# Designing a minibinder for a MalT-like TPR region domain-containing protein from Streptosporangiaceae

Target sequence: MLTAQQDFFEAETLLQDCLKVCNERGELWLRSYARWILSIVQLNTNRTEDAVVSAREALRIKRHFHDVPGVLLVLETIARLSVAEGRVEQAAYLLGASEMNWKTFGLPQMGSPFLSQEYETSVKECVKVLGRERYRELHAEGAKLSLEDTIATALDEMELPEESPEG

Starting binder sequence: QEEEEKEEKLIEAYEKWWEYFEEYMKGNGDGDPEEKEEVKEVFVEFFEPYYEDEDDEDDGKEFYKLVKGVFAVFLKLLFQ

A model of the two together, with the target as the first chain:
Amino acid sequence: MLTAQQDFFEAETLLQDCLKVCNERGELWLRSYARWILSIVQLNTNRTEDAVVSAREALRIKRHFHDVPGVLLVLETIARLSVAEGRVEQAAYLLGASEMNWKTFGLPQMGSPFLSQEYETSVKECVKVLGRERYRELHAEGAKLSLEDTIATALDEMELPEESPEG
Amino acid sequence: QEEEEKEEKLIEAYEKWWEYFEEYMKGNGDGDPEEKEEVKEVFVEFFEPYYEDEDDEDDGKEFYKLVKGVFAVFLKLLFQ
Repeated sequence: MLTAQQDFFEAETLLQDCLKVCNERGELWLRSYARWILSIVQLNTNRTEDAVVSAREALRIKRHFHDVPGVLLVLETIARLSVAEGRVEQAAYLLGASEMNWKTFGLPQMGSPFLSQEYETSVKECVKVLGRERYRELHAEGAKLSLEDTIATALDEMELPEESPEG
Repeated sequence: QEEEEKEEKLIEAYEKWWEYFEEYMKGNGDGDPEEKEEVKEVFVEFFEPYYEDEDDEDDGKEFYKLVKGVFAVFLKLLFQ
């Protein structure tokens, strides 16, 4: 327990140093991973707004490089952030899309105990708010999306079918 | 141009490491993932040649240390 919190604190210092050097060098690949990990640190230290900014920037870079495994990792983090923002329908939708795309690798959340627990937390919170039936519906709809449309949804570049702005 | 070529080579090494990781976990994913410290060693083996070829004196060596640090954090998160 304390080790995980201590690791987040130590990680943030390293990540900020890395981002500074990446910015100075114009390096994007490592920056995207540093931004993603930073978003996890920020979420787990109650800085949700900062975490959203970091995760979205990571996703934009990874989309550009077509880093599919990296995209899936960030998408699940954005789903957790969506839950934290009260956007549980979006979270359910992203979780469905993410699960379908992990099928290619056969190892959801990279087999990571930490990432799997974060995924399960997102699912439990979505079901708590939406109810099991509504969650299942949105999850199934998300699973039908292409990866490209999933990324656009996560970046608020595409509207969810059930969340028409006309409503 | 030369900076873009370095990035492409690093991305290729990283993609190869992802392929290795996926196959390793599939082959050993039935076992105990927490006992698989080999992933860290293989990561170093895939990336060390690209970082050791950085002959830039000051800035290149500092950047290489940060790259290794970020991936150490990444791997630690994965196996926590």

All structures and binding outcomes here are computational predictions, and none comes from an assay.

1. Replacing the binder's Glu7 with Ser, Val67 with Thr and Phe71 with Met increases predicted affinity. Ser7, in helix 1, hydrogen-bonds to target Glu27 and touches Trp29, where Glu7 only grazed target Phe65. In helix 3, Thr67 keeps the contact with target Leu30, while flexible Met71 reaches target Trp29 and Tyr33, which Phe71 did not. The credit cannot be divided, and all three enter the parent sequence, the best design so far.

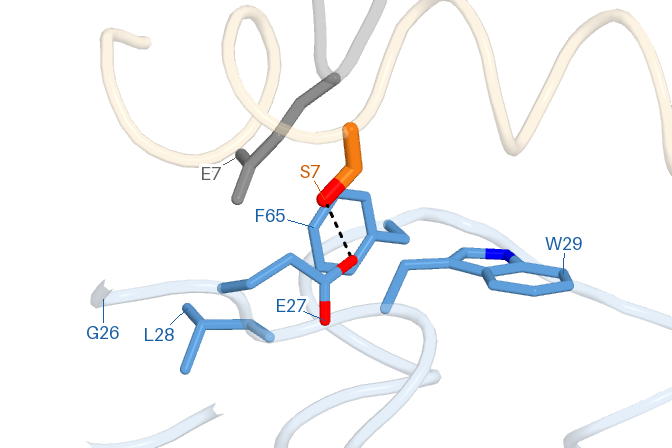
Glu7 to Ser beside target Glu27, Trp29 and Phe65, with the old side chain gray, the new one orange and target residues blue. The close-ups each come from a single predicted structure, whose polar contacts are dashed; a bond that most other predictions lack is treated as absent in the text.

2. Changing Val70 to Ile and Leu77 to Glu is predicted to be severely damaging, leaving no reliable bound structure. In the parent sequence, Val70 sits against target Leu15, Cys18 and Leu30, and Leu77 against target Ile40 and Phe114. Burying a charge in that nonpolar patch is a plausible cause, though Ile70 could also crowd its site.

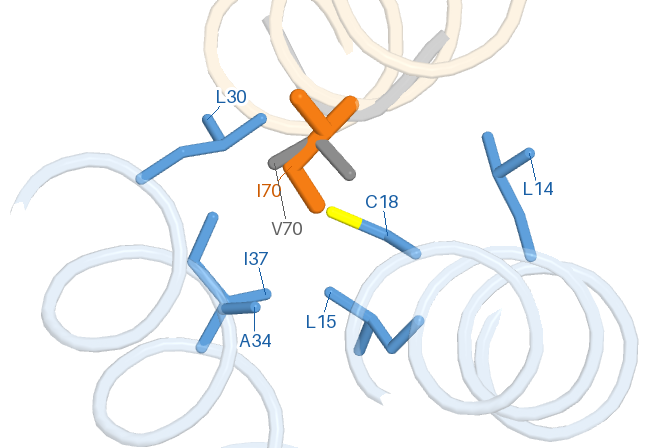
Val70 to Ile among target Leu15, Cys18 and Leu30.

3. With Met71 to Tyr and Leu78 to Arg, the design scores far below the parent sequence and cannot be placed with confidence. Met71 lies on target Trp29 and Tyr33, while Leu78 meets target Met110, Ser112 and Leu115. Either a rigid ring at 71 or a charge at the largely hydrophobic site of 78 may fit poorly.

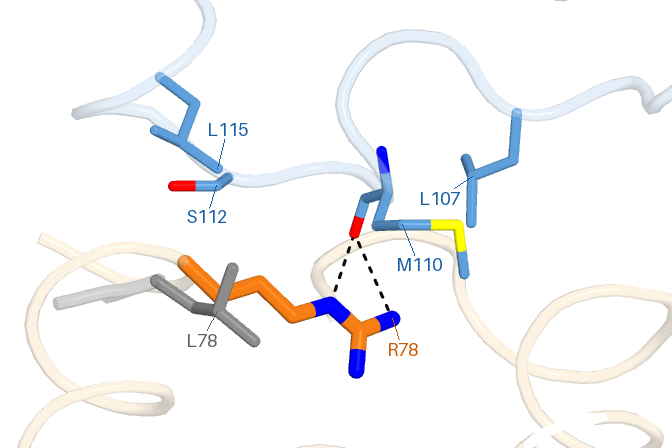
Leu78 to Arg near target Met110, Ser112 and Leu115.

4. Phe21 to His together with Leu77 to Trp is expected to give a much weaker binder, again with an uncertain pose. Histidine is a more polar partner for target Met110, and tryptophan may be too large for leucine's place beside target Ile40 and Phe114.

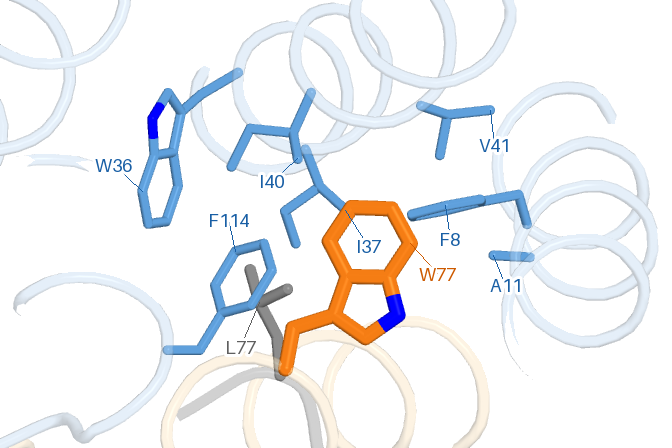
Leu77 to Trp near target Ile37, Ile40 and Phe114.

5. Predicted affinity decreases with Thr67 to Leu and Gln80 to Phe. Leu67 still touches target Leu30, but Phe80 drops the terminal contact with target Phe114. Binder Phe74 and Leu77 also lose target Tyr33 and Ile40, respectively, suggesting that the added bulk shifts helix 3. The parent sequence stays.

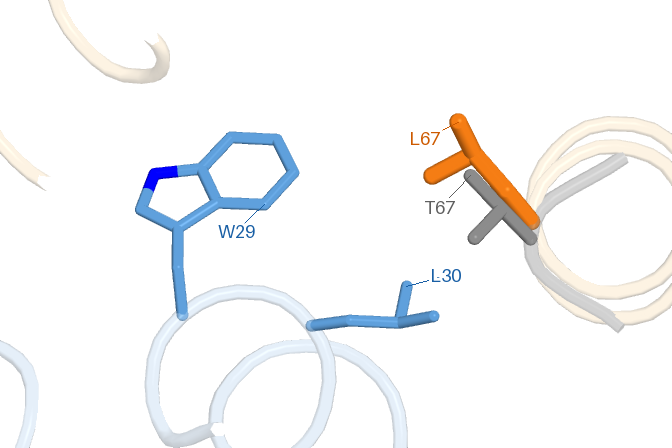
Thr67 to Leu beside target Trp29 and Leu30.

6. Tyr14 to Gln and Glu22 to Lys, both in helix 1, are predicted to be advantageous. Gln14 gives up tyrosine's hydrogen bond to target Tyr33 and forms two others, to target Trp29 and the Phe65 backbone, as suits an amide that both donates and accepts. Lys22 moves a backbone hydrogen bond from target Leu107 to Phe105 and lies against both. Binder Trp18 gains a hydrogen bond to target Asp67, although Ser7 loses its bond to target Glu27. Both replacements are carried forward.

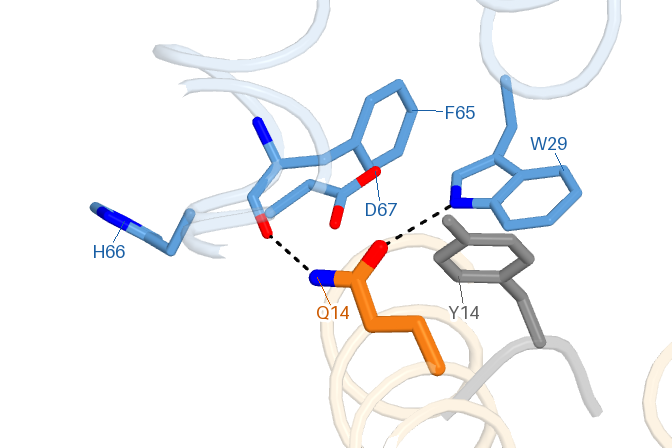
Tyr14 to Gln near target Trp29, Phe65 and Asp67, with the old binder laid onto the new pose.

7. The combination of Gln14 to His, Asp59 to Met and Phe74 to Lys scores below the parent sequence. His14 bonds to target Tyr33 in place of glutamine's two partners, and binder Trp18 loses its bond to target Asp67. Met59 merely rests on target Arg25, where Asp59 made a backbone hydrogen bond. Lys74 keeps target Trp36 but loses Ile37, a surface probably better covered by a nonpolar ring.

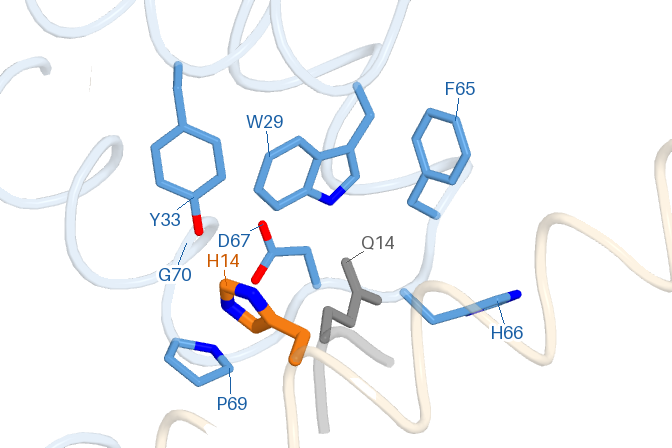
Gln14 to His near target Trp29, Tyr33 and Phe65.

8. Trp18 to Ile with Lys76 to Pro sharply decreases predicted affinity, and no dependable complex emerges. Trp18 spans target Tyr33, Pro69, Leu73 and Met110 and bonds to Asp67, which small, nonpolar isoleucine cannot fully reproduce. Proline also removes the salt bridge to target Asp7. This trial does not separate the two losses.

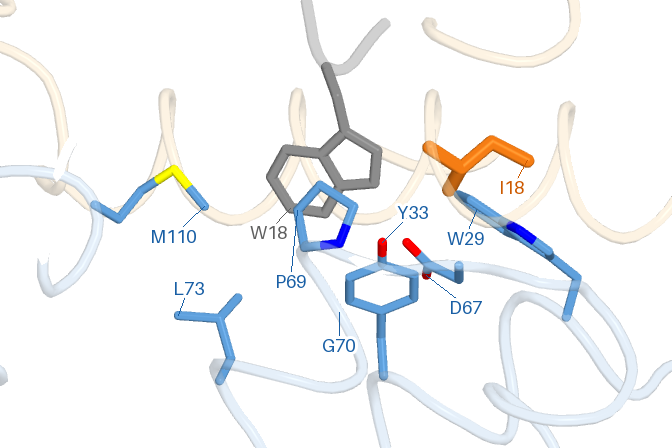
Trp18 to Ile near target Tyr33, Asp67 and Pro69, with the variant laid onto the earlier design's pose.

9. Ile11 to Phe and Phe63 to Ile are predicted to be tolerated, with little net change. Position 11 goes from marginal contact to none that persists. Ile63 keeps target Arg25 but loses Val21, Glu27 and Leu30; a new salt bridge from binder Asp59 to that arginine may compensate. Neither replacement is kept.

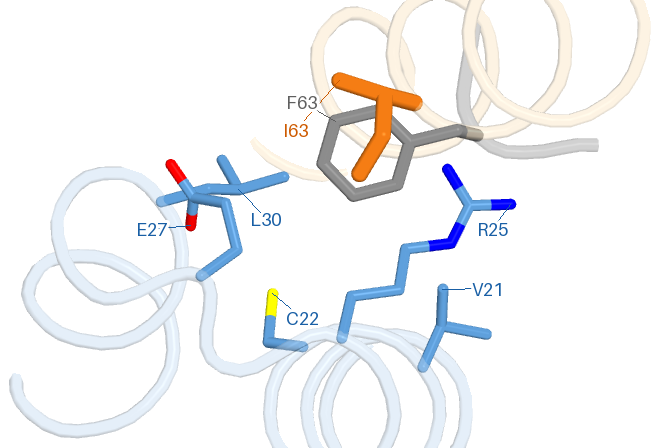
Phe63 to Ile near target Val21, Arg25 and Leu30.

10. After Lys16 to Glu, Trp18 to Ile and Phe47 to Ile, predicted affinity is about unchanged. Position 16 stays off the interface, and Ile47 in helix 2 still touches target Trp29. Ile18 loses the hydrogen bond but settles against target Asp67, Pro69 and Phe105, while binder Trp17 gains contact with target Trp29. Trp18 is thus replaceable in this setting, though the parent sequence retains it.

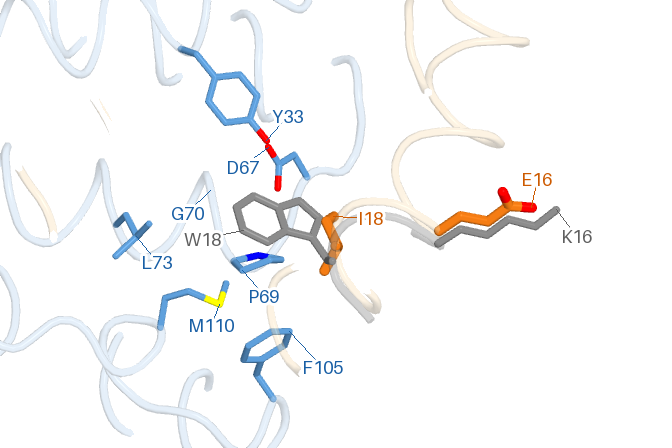
Trp18 to Ile and Lys16 to Glu, with target Asp67, Pro69 and Phe105.

11. Leu10 to Tyr, Met25 to His and Phe63 to Val yield what is expected to be a weaker binder. Tyr10 keeps target Trp29 and Phe65, and His25 trades target Met110 and Ser112 for Leu107 and a backbone hydrogen bond to Gly111. Val63 reaches only target Arg25. That reduced coverage, along with binder Trp18 leaving target Tyr33, may outweigh the new bond.

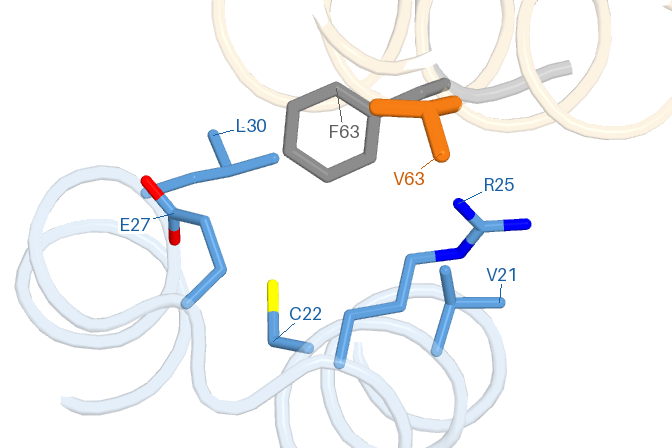
Phe63 to Val near target Val21, Arg25 and Leu30.

12. Replacing Gln14 with Arg, Tyr51 with Val and Phe63 with Tyr is predicted to be damaging. Arg14 touches target Trp29 and Phe65 without glutamine's hydrogen bonds. Val51, in helix 2, loses the bond to target Glu27; Tyr63 supplies one but leaves target Val21 and Arg25. As in trial 7, the decline accompanies loss of Gln14, without being traceable to it alone.

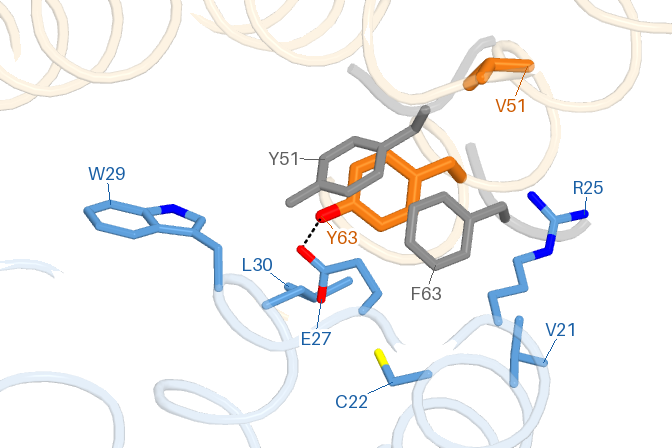
Phe63 to Tyr and Tyr51 to Val around target Arg25, Glu27 and Leu30.

13. Pairing Trp18 to Ile with Phe63 to Ile scores far below the parent sequence. Ile18 touches only target Pro69 and Phe105, Ile63 scarcely reaches the target, and binder Gln14 loses both hydrogen bonds. Each replacement appeared in a tolerated set, so the interface may withstand losing one of these aromatic side chains but not both.

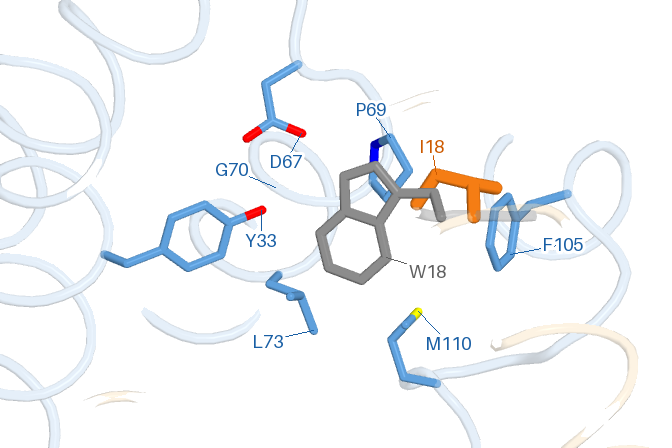
Trp18 to Ile near target Tyr33, Pro69 and Phe105.

14. With Lys76 to Pro and Gln80 to Asn, the design scores above the parent sequence. Pro76 gives up the salt bridge to target Asp7, and Asn80 keeps the contact with target Phe114, so these contacts do not explain the gain. Farther away, binder Asp59 forms a salt bridge with target Arg25 and binder Leu66 gains target Cys22 and Glu27, suggesting that helix 3 settles differently. Both replacements are kept, and Pro76 alone seems unlikely to account for trial 8.

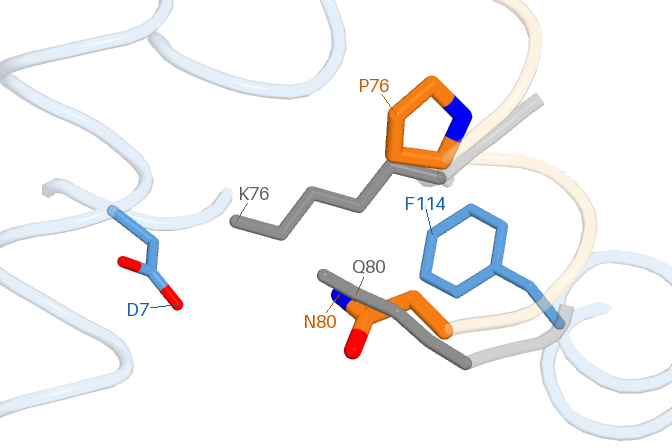
Gln80 to Asn and Lys76 to Pro, with target Asp7 and Phe114.

15. Glu3 to Ile and Ile11 to Phe cause a large decrease in predicted affinity. Position 3 has no lasting contact either way, and Phe11 gains target Phe65, but binder Tyr51 loses its hold on target Glu27. These changes hardly explain so large a drop, especially as Phe11 was tolerated in trial 9.

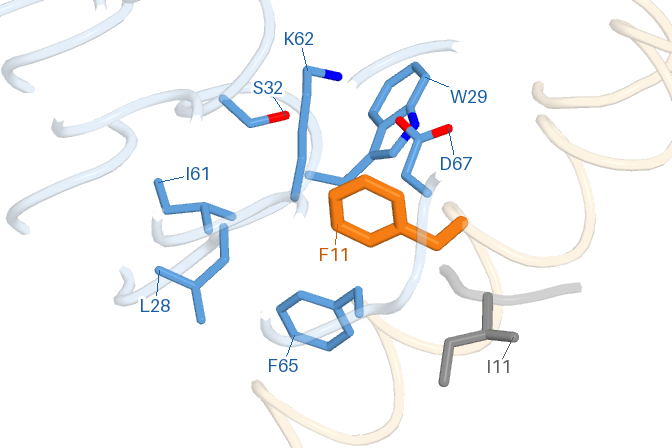
Ile11 to Phe near target Trp29 and Phe65, with the old binder laid onto the new pose.

The best design comes from trial 14. It carries Ser7, Gln14, Lys22, Thr67, Met71, Pro76 and Asn80, has a confidently modelled interface, and is expected to be a much stronger binder than the starting design.

Final binder sequence: QEEEEKSEKLIEAQEKWWEYFKEYMKGNGDGDPEEKEEVKEVFVEFFEPYYEDEDDEDDGKEFYKLTKGVMAVFLPLLFN

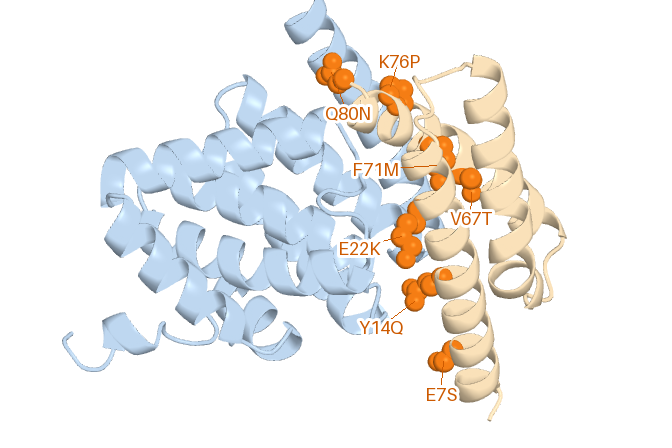
The final complex, with the target pale blue, the binder pale orange and side chains that differ from the start as orange spheres.

The predictions favor a hydrophobic face on the binder's helix 3: Leu66, Val70, Val73, Phe74, Leu77 and Leu78 cover the target from Leu14, Cys18 and Leu30 through Trp36 and Ile37 to Phe114 and Leu115. On helix 1, they favor an amide at 14 for target Trp29 and the Phe65 backbone, tryptophan at 18 for target Tyr33, Asp67 and Pro69, and lysine at 22 for target Phe105. At the edge, binder Asp56 and Asp59 pair with target Arg25, and binder Tyr51 bonds to target Glu27, while the salt bridge to target Asp7 appears dispensable. With the caution that every replacement was tried in combination, the predictions argue against charges at binder positions 74, 77 and 78, extra bulk at 77, and shrinking both Trp18 and Phe63 at once.